Q: One aspartate on a strand of the target meets three residues of the starting binder at once. The target is an SCP2 domain-containing protein from the Asgard group, possibly just one domain of it, and the binder is a nanobody, numbered sequentially.

Target: MIASKLYNFLEGYFPNNPGLMNFLKPGAMWEYIIKSPNLDGEQSQTVLTFHLLKQSDDSLEMVEGPAPAKPDLILYFTEKAILNIITGSPPAEQYYDLYRKIMTHPTEDMDIDYKINKSRLKLWRKGYRLWSKIYKFSHIRR

Starting binder: QVQLVESGGGLVQPGRSLRLSCAASGYTVSDGKTAWYRQAPGKQRELVASIGGGNTTTYADSVKGRFTISRDNGKNTVYLQMNSLKPEDTAVYYCNVLLGEYWGQGTQVTVSS

Predicted structure:
Amino acid sequence: MIASKLYNFLEGYFPNNPGLMNFLKPGAMWEYIIKSPNLDGEQSQTVLTFHLLKQSDDSLEMVEGPAPAKPDLILYFTEKAILNIITGSPPAEQYYDLYRKIMTHPTEDMDIDYKINKSRLKLWRKGYRLWSKIYKFSHIRR
Amino acid sequence: QVQLVESGGGLVQPGRSLRLSCAASGYTVSDGKTAWYRQAPGKQRELVASIGGGNTTTYADSVKGRFTISRDNGKNTVYLQMNSLKPEDTAVYYCNVLLGEYWGQGTQVTVSS
Repeated sequence: MIASKLYNFLEGYFPNNPGLMNFLKPGAMWEYIIKSPNLDGEQSQTVLTFHLLKQSDDSLEMVEGPAPAKPDLILYFTEKAILNIITGSPPAEQYYDLYRKIMTHPTEDMDIDYKINKSRLKLWRKGYRLWSKIYKFSHIRR
Repeated sequence: QVQLVESGGGLVQPGRSLRLSCAASGYTVSDGKTAWYRQAPGKQRELVASIGGGNTTTYADSVKGRFTISRDNGKNTVYLQMNSLKPEDTAVYYCNVLLGEYWGQGTQVTVSS
């Protein structure tokens, strides 16, 4: 899919789903890196970069391009993975259920990774401890 | 910059064990997922095992029960314990992070009589 078309499709989902960042303080910021699958020895390439910023309890801003400051998390998806998750416009709990299913059963064209990009203490002060407990995002807890 | 260095490969007889290491610098292994892949001559690279946060692990069916992936955060190193090695496990083994953004150089494993 062309990067601009992919961005527009994802923009139909993310700003309408502020529940993805429930319990996080305004200012929480995630960078998304959408990758091509790693095929035939070719290194996978970035198809699209965008970021989400929590502006208020009910508002997520989605902006194309890398985060303007150090994001809290960097989230890596193959194109198929992110499309598979957001098809049907799932609410946050279902989004994270689908996320976990892909994390536990990845394929070369359906895969997810992440980078925790700030200290655990800084993240906990922003509400990530509760967020990770509720949505079962165990990578930050413990 | 991020560097991954594999070690621990070698020539072993069938049924023996090897332990591979993936030592990382410029990247903290507890901050994301690390995966082991392998590539035999003339074959495509395949996922062998991965380890992520909360010690979430995955294994290819062909190695399940024989291989164990683990992580030592203090040494910033991910290990692949390979038991009951078979000739079909012969390959170059690579580690990677961040969905293939960084790869190590690979370490050769040869299982032969």

What surrounds that aspartate?

A: It is target Asp113, contacted by binder Lys33 in CDR1 and Leu98 and Leu99 in CDR3. CDR2 reaches nearby target Tyr114 and His139. Every structure and outcome here is computed, not measured.

Q: Binder Gly100, in CDR3, only grazes target Ser44. Is G100R expected to keep, gain or lose binding?

A: Likely to gain, so it becomes the running best. The arginine packs against Ser44, hydrogen-bonds to target Glu108's backbone and forms a salt bridge with target Asp111. A long, positive side chain seems to suit this acidic loop.

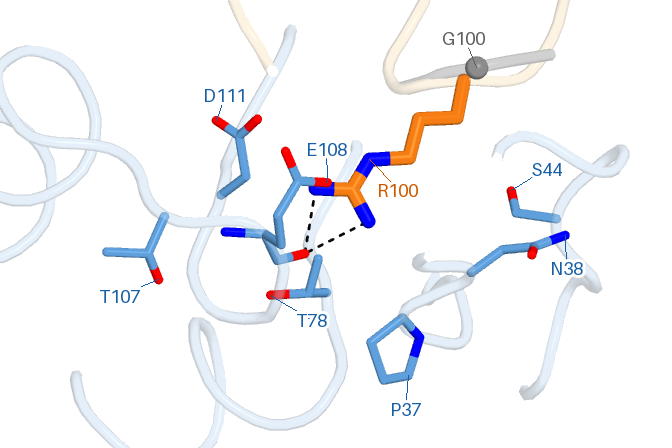
G100R near target Ser44, Glu108 and Asp111, with the old residue gray, the new orange and the target blue. Each close-up shows one of several predicted models, with close polar atoms joined by dashes; some don't hold up in repeat predictions, and the text doesn't count them.

Q: Binder Gly54, in CDR2, brushes target Ser138 and Arg142. How does binding shift, if at all, with G54E?

A: Sharply downward, in the prediction. The glutamate rests on Ser138, but binder Tyr27 and Ser30 lose target Lys115 and Arg120. In this setting it may unsettle CDR1.

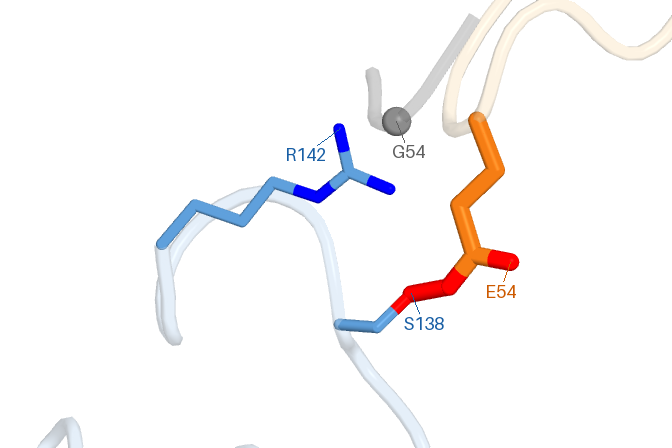
G54E with target Ser138 and Arg142.

Q: If R100E replaces the binder arginine paired with target Asp111, does binding go down?

A: Yes, predicted binding drops steeply, and no reliable pose emerges. A negative charge is probably repelled by target Asp111 and Glu108.

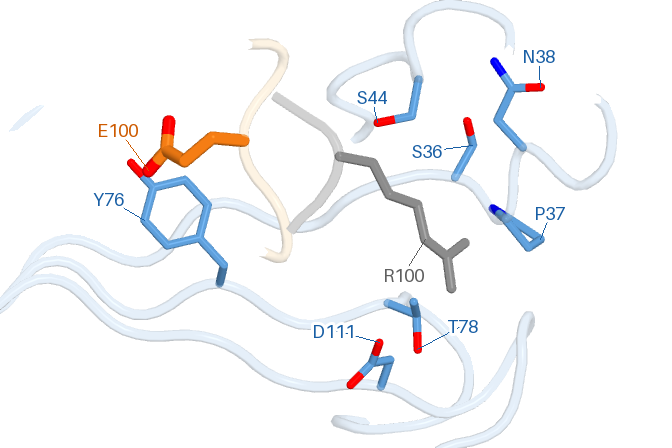
R100E laid onto the earlier pose, near target Ser44 and Asp111.

Q: Binder Glu101, in CDR3, forms a salt bridge with target Lys35. Does E101Y keep, gain or lose binding?

A: Likely to lose a great deal. The ring lies against target Lys35 and Ser44, but the bridge goes, as does packing on target Lys115. Ring contact apparently cannot replace the charge pair.

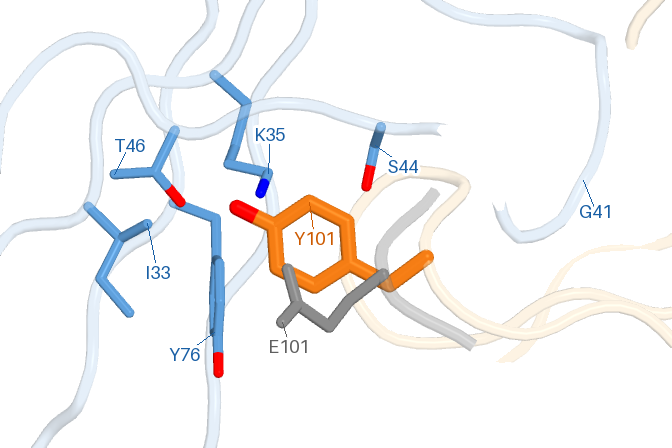
E101Y with target Lys35 and Ser44.

Q: Binder Asp31, in CDR1, packs on target Ile116, bonds with it backbone to backbone, and pairs with target Arg120. How does D31E shift binding?

A: Far downward, as modelled. Glutamate merely skims target Tyr114 and Ile116, losing both the bond and the bridge. The charge is unchanged, so its extra length is the likely problem.

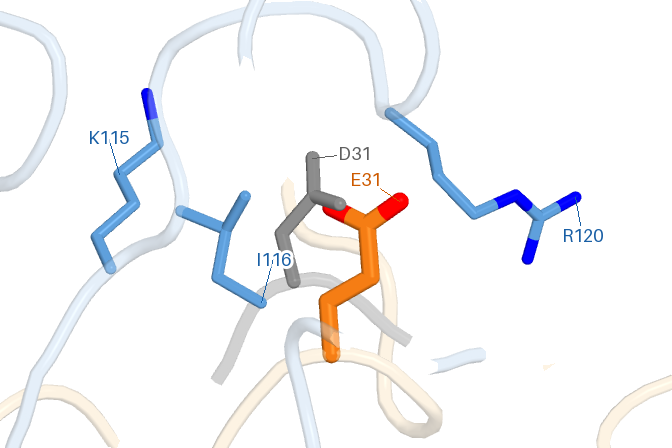
D31E with target Ile116 and Arg120.

Q: Binder Leu98 sits against target Tyr76 and Lys115, and its backbone bonds to target Asp113. With L98K, does binding go down?

A: Yes, a large drop is predicted. Lysine retains only a glancing contact with Asp113, and binder Asp31 loses its salt bridge. A charge presumably fits poorly where leucine covered nonpolar surface.

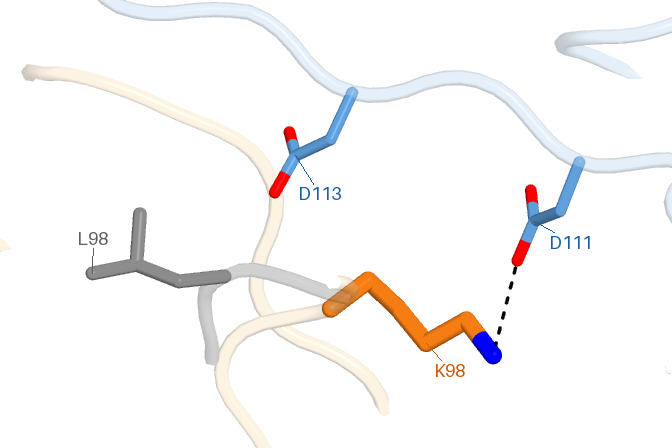
L98K near target Asp111 and Asp113, with the old binder laid onto the new pose.

Q: Back at binder Asp31, which holds target Ile116 and Arg120, does D31N keep, gain or lose binding?

A: Likely to lose heavily. Asparagine preserves the Ile116 contacts but not the salt bridge. Together with D31E, this suggests that both charge and length matter.

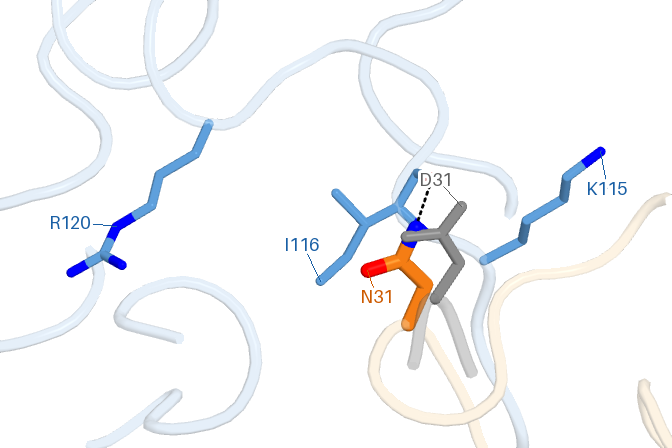
D31N with target Ile116 and Arg120.

Q: Binder Lys33 pairs with target Asp111 and hydrogen-bonds to target Ile112 and Asp113, packing on the latter. How does K33Y shift binding?

A: Predicted binding shifts far downward, with no dependable pose. The ring may be too bulky, though there are no contacts to confirm that.

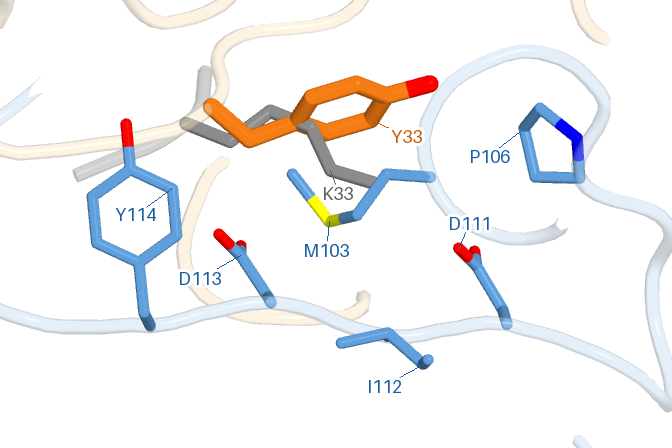
K33Y with target Asp111, Ile112 and Asp113.

Q: Binder Leu99 nestles among target Lys35, Tyr76, Phe77, Asp111 and Ile112, its backbone bonded to Asp113. Does L99N bring binding down?

A: Yes, it is expected to fall steeply, and the binder cannot be placed with confidence. A polar amide probably suits this partly aromatic pocket poorly.

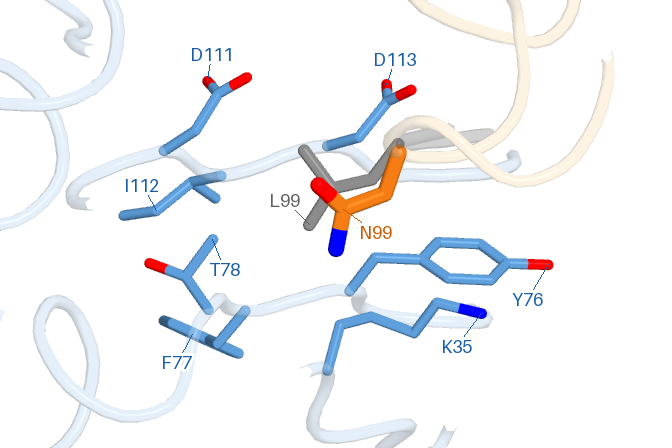
L99N with target Tyr76, Phe77 and Ile112.

Q: The backbone of binder Gly53, in CDR2, bonds to target Tyr114. Does G53P keep, gain or lose binding?

A: Likely to lose substantially. Proline touches target Met103, Tyr114 and His139, but that bond disappears, along with CDR1 backbone bonds to target Ile116 and Arg120. Its rigidity and missing amide hydrogen are plausible causes.

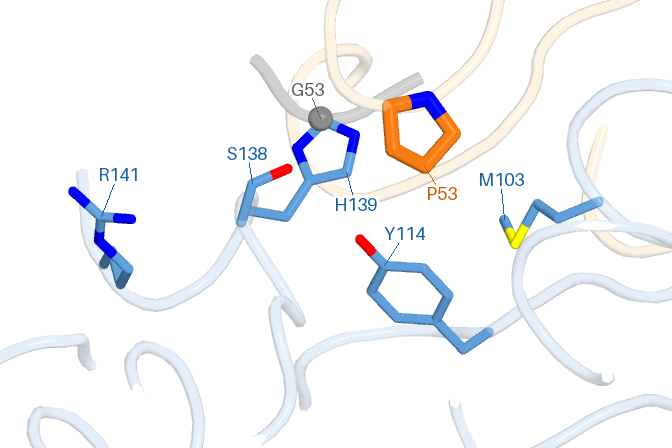
G53P with target Met103, Tyr114 and His139.

Q: How does binding shift with D31F, replacing the binder aspartate that contacts target Ile116 and Arg120?

A: Strongly downward in the model, which finds no convincing pose. Phenylalanine presumably has neither the size nor the charge for this spot.

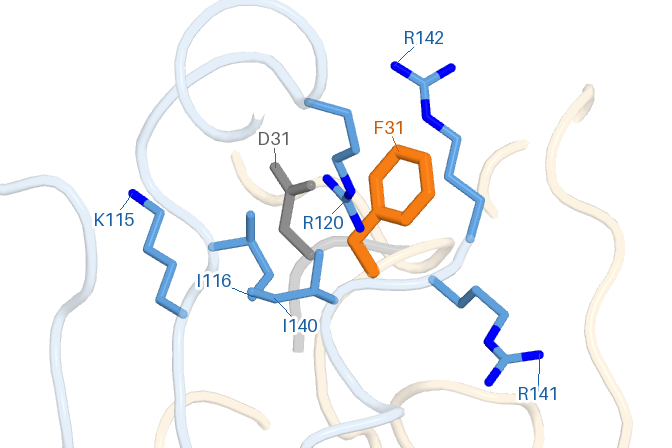
D31F laid onto the earlier pose, near target Ile116 and Arg120.

Q: Binder Gly52, in CDR2, hardly reaches target Tyr114. If G52F goes in, does binding go down?

A: No, it is predicted to go up, and this variant, with Arg100 retained, becomes the running best. The ring packs against target Met103, Ile112, Tyr114 and His139, apparently filling a largely hydrophobic hollow that glycine left empty.

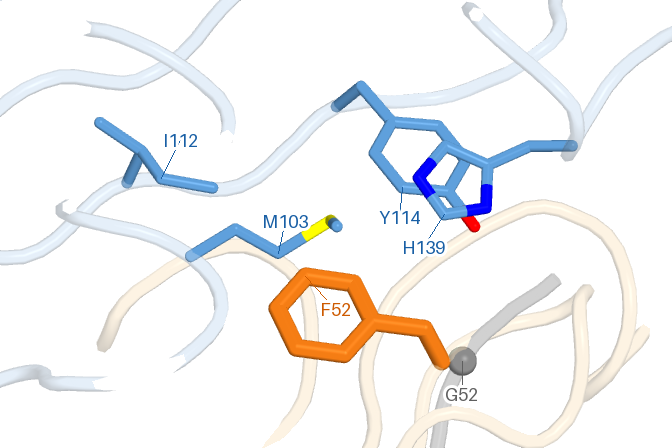
G52F with target Met103, Ile112, Tyr114 and His139.

Q: Binder Leu99 still occupies the pocket by target Tyr76 and Phe77. Does L99S keep, gain or lose binding?

A: Likely to lose. Serine contacts target Tyr76 and Asp113, keeping the backbone bond, but gives up the rest of the pocket. It seems too small and polar.

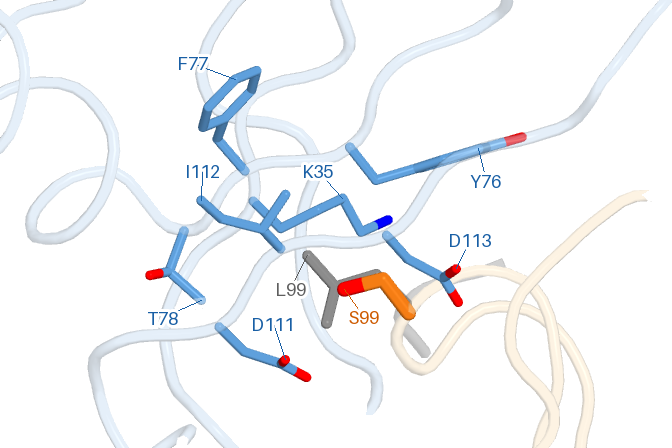
L99S with target Tyr76, Phe77 and Asp113.

Q: How does binding shift with L98Y, where the binder's leucine lies on target Tyr76 and Lys115?

A: Downward, by prediction. Tyrosine keeps the same partners, so its own contacts don't explain the loss. Binder Tyr27 and Phe52 lose target Lys115 and Ile112, perhaps because the larger ring nudges the binder.

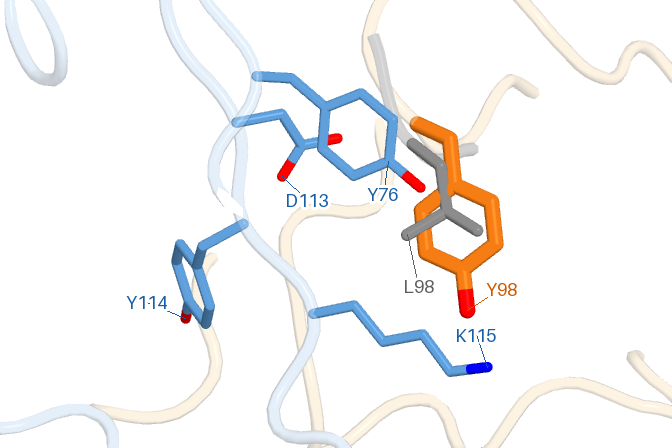
L98Y with target Tyr76, Asp113 and Lys115.

Q: Binder Lys33 engages target Asp111, Ile112 and Asp113. With K33L, does binding go down?

A: No, predicted binding holds about steady, and the running best keeps its lysine. Leucine maintains the Asp113 contacts while losing the other two. The charge looks dispensable here, perhaps because binder Arg100 also pairs with Asp111.

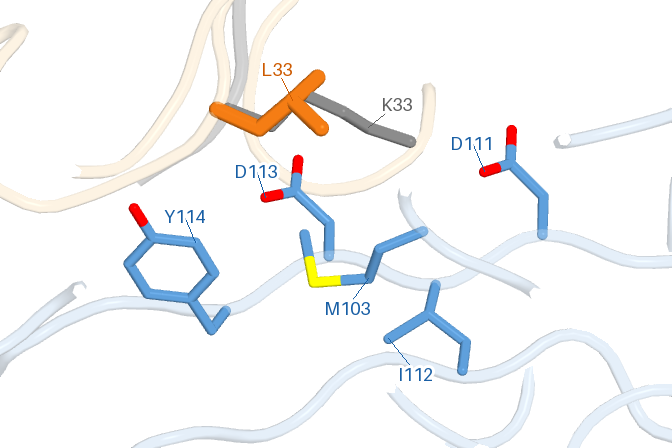
K33L with target Asp111, Ile112 and Asp113.

Q: Does L99R, replacing the binder leucine beside target Tyr76, Phe77 and Asp111, keep, gain or lose binding?

A: Likely to lose a lot. Arginine gains a salt bridge with Asp111 but gives up target Lys35, Phe77 and Ile112, and binder Lys33 loses its bond to Asp113. As with asparagine and serine, hydrophobic fit seems to be what is missing.

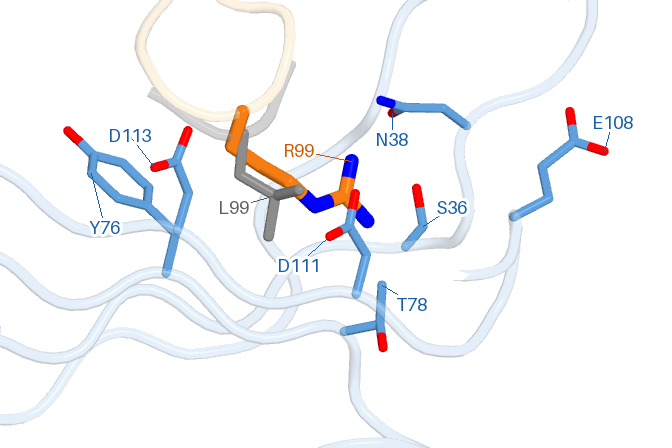
L99R with target Tyr76, Asp111 and Asp113.

Q: Binder Gly54 now lightly touches target Tyr114, His139 and Arg142. How does G54E shift binding on this running best?

A: Upward, in the prediction, and the swap is kept. Glutamate only skims target Ser138, Arg141 and Arg142, so direct contacts don't explain the gain, though the arginines may attract it. The earlier G54E variant differed only in lacking Phe52, which may steady the loop.

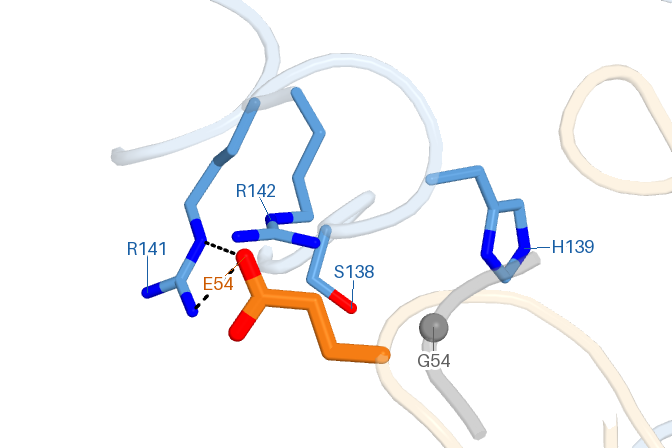
G54E with target Ser138, Arg141 and Arg142.

Q: Which design is best overall?

A: G52F+G54E+G100R, predicted to bind far better than the start, with a confidently modelled interface.

Final binder: QVQLVESGGGLVQPGRSLRLSCAASGYTVSDGKTAWYRQAPGKQRELVASIFGENTTTYADSVKGRFTISRDNGKNTVYLQMNSLKPEDTAVYYCNVLLREYWGQGTQVTVSS

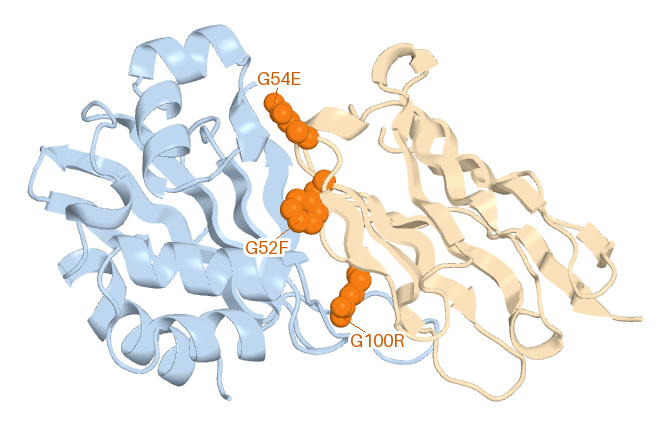
The final complex, with the target pale blue, the binder pale orange and the changed side chains as orange spheres.

Q: What does this target want from a binder?

A: The predictions favor backbone bonds to target Asp113, Tyr114 and Ile116, flanked by well-fitted nonpolar side chains. Binder Leu98 and Leu99 cover the region around target Tyr76, while Phe52 sits by target Met103 and His139.

They also favor matched charges: binder Asp31 for target Arg120, Arg100 for target Asp111, and Glu101 for target Lys35. Binder position 33 accepts lysine or leucine, and glutamate at 54 helps only with Phe52 present.

On the binder, they argue against polar residues at 99, lysine or tyrosine at 98, tyrosine at 33 or 101, proline at 53, a negative charge at 100, and even conservative swaps at 31.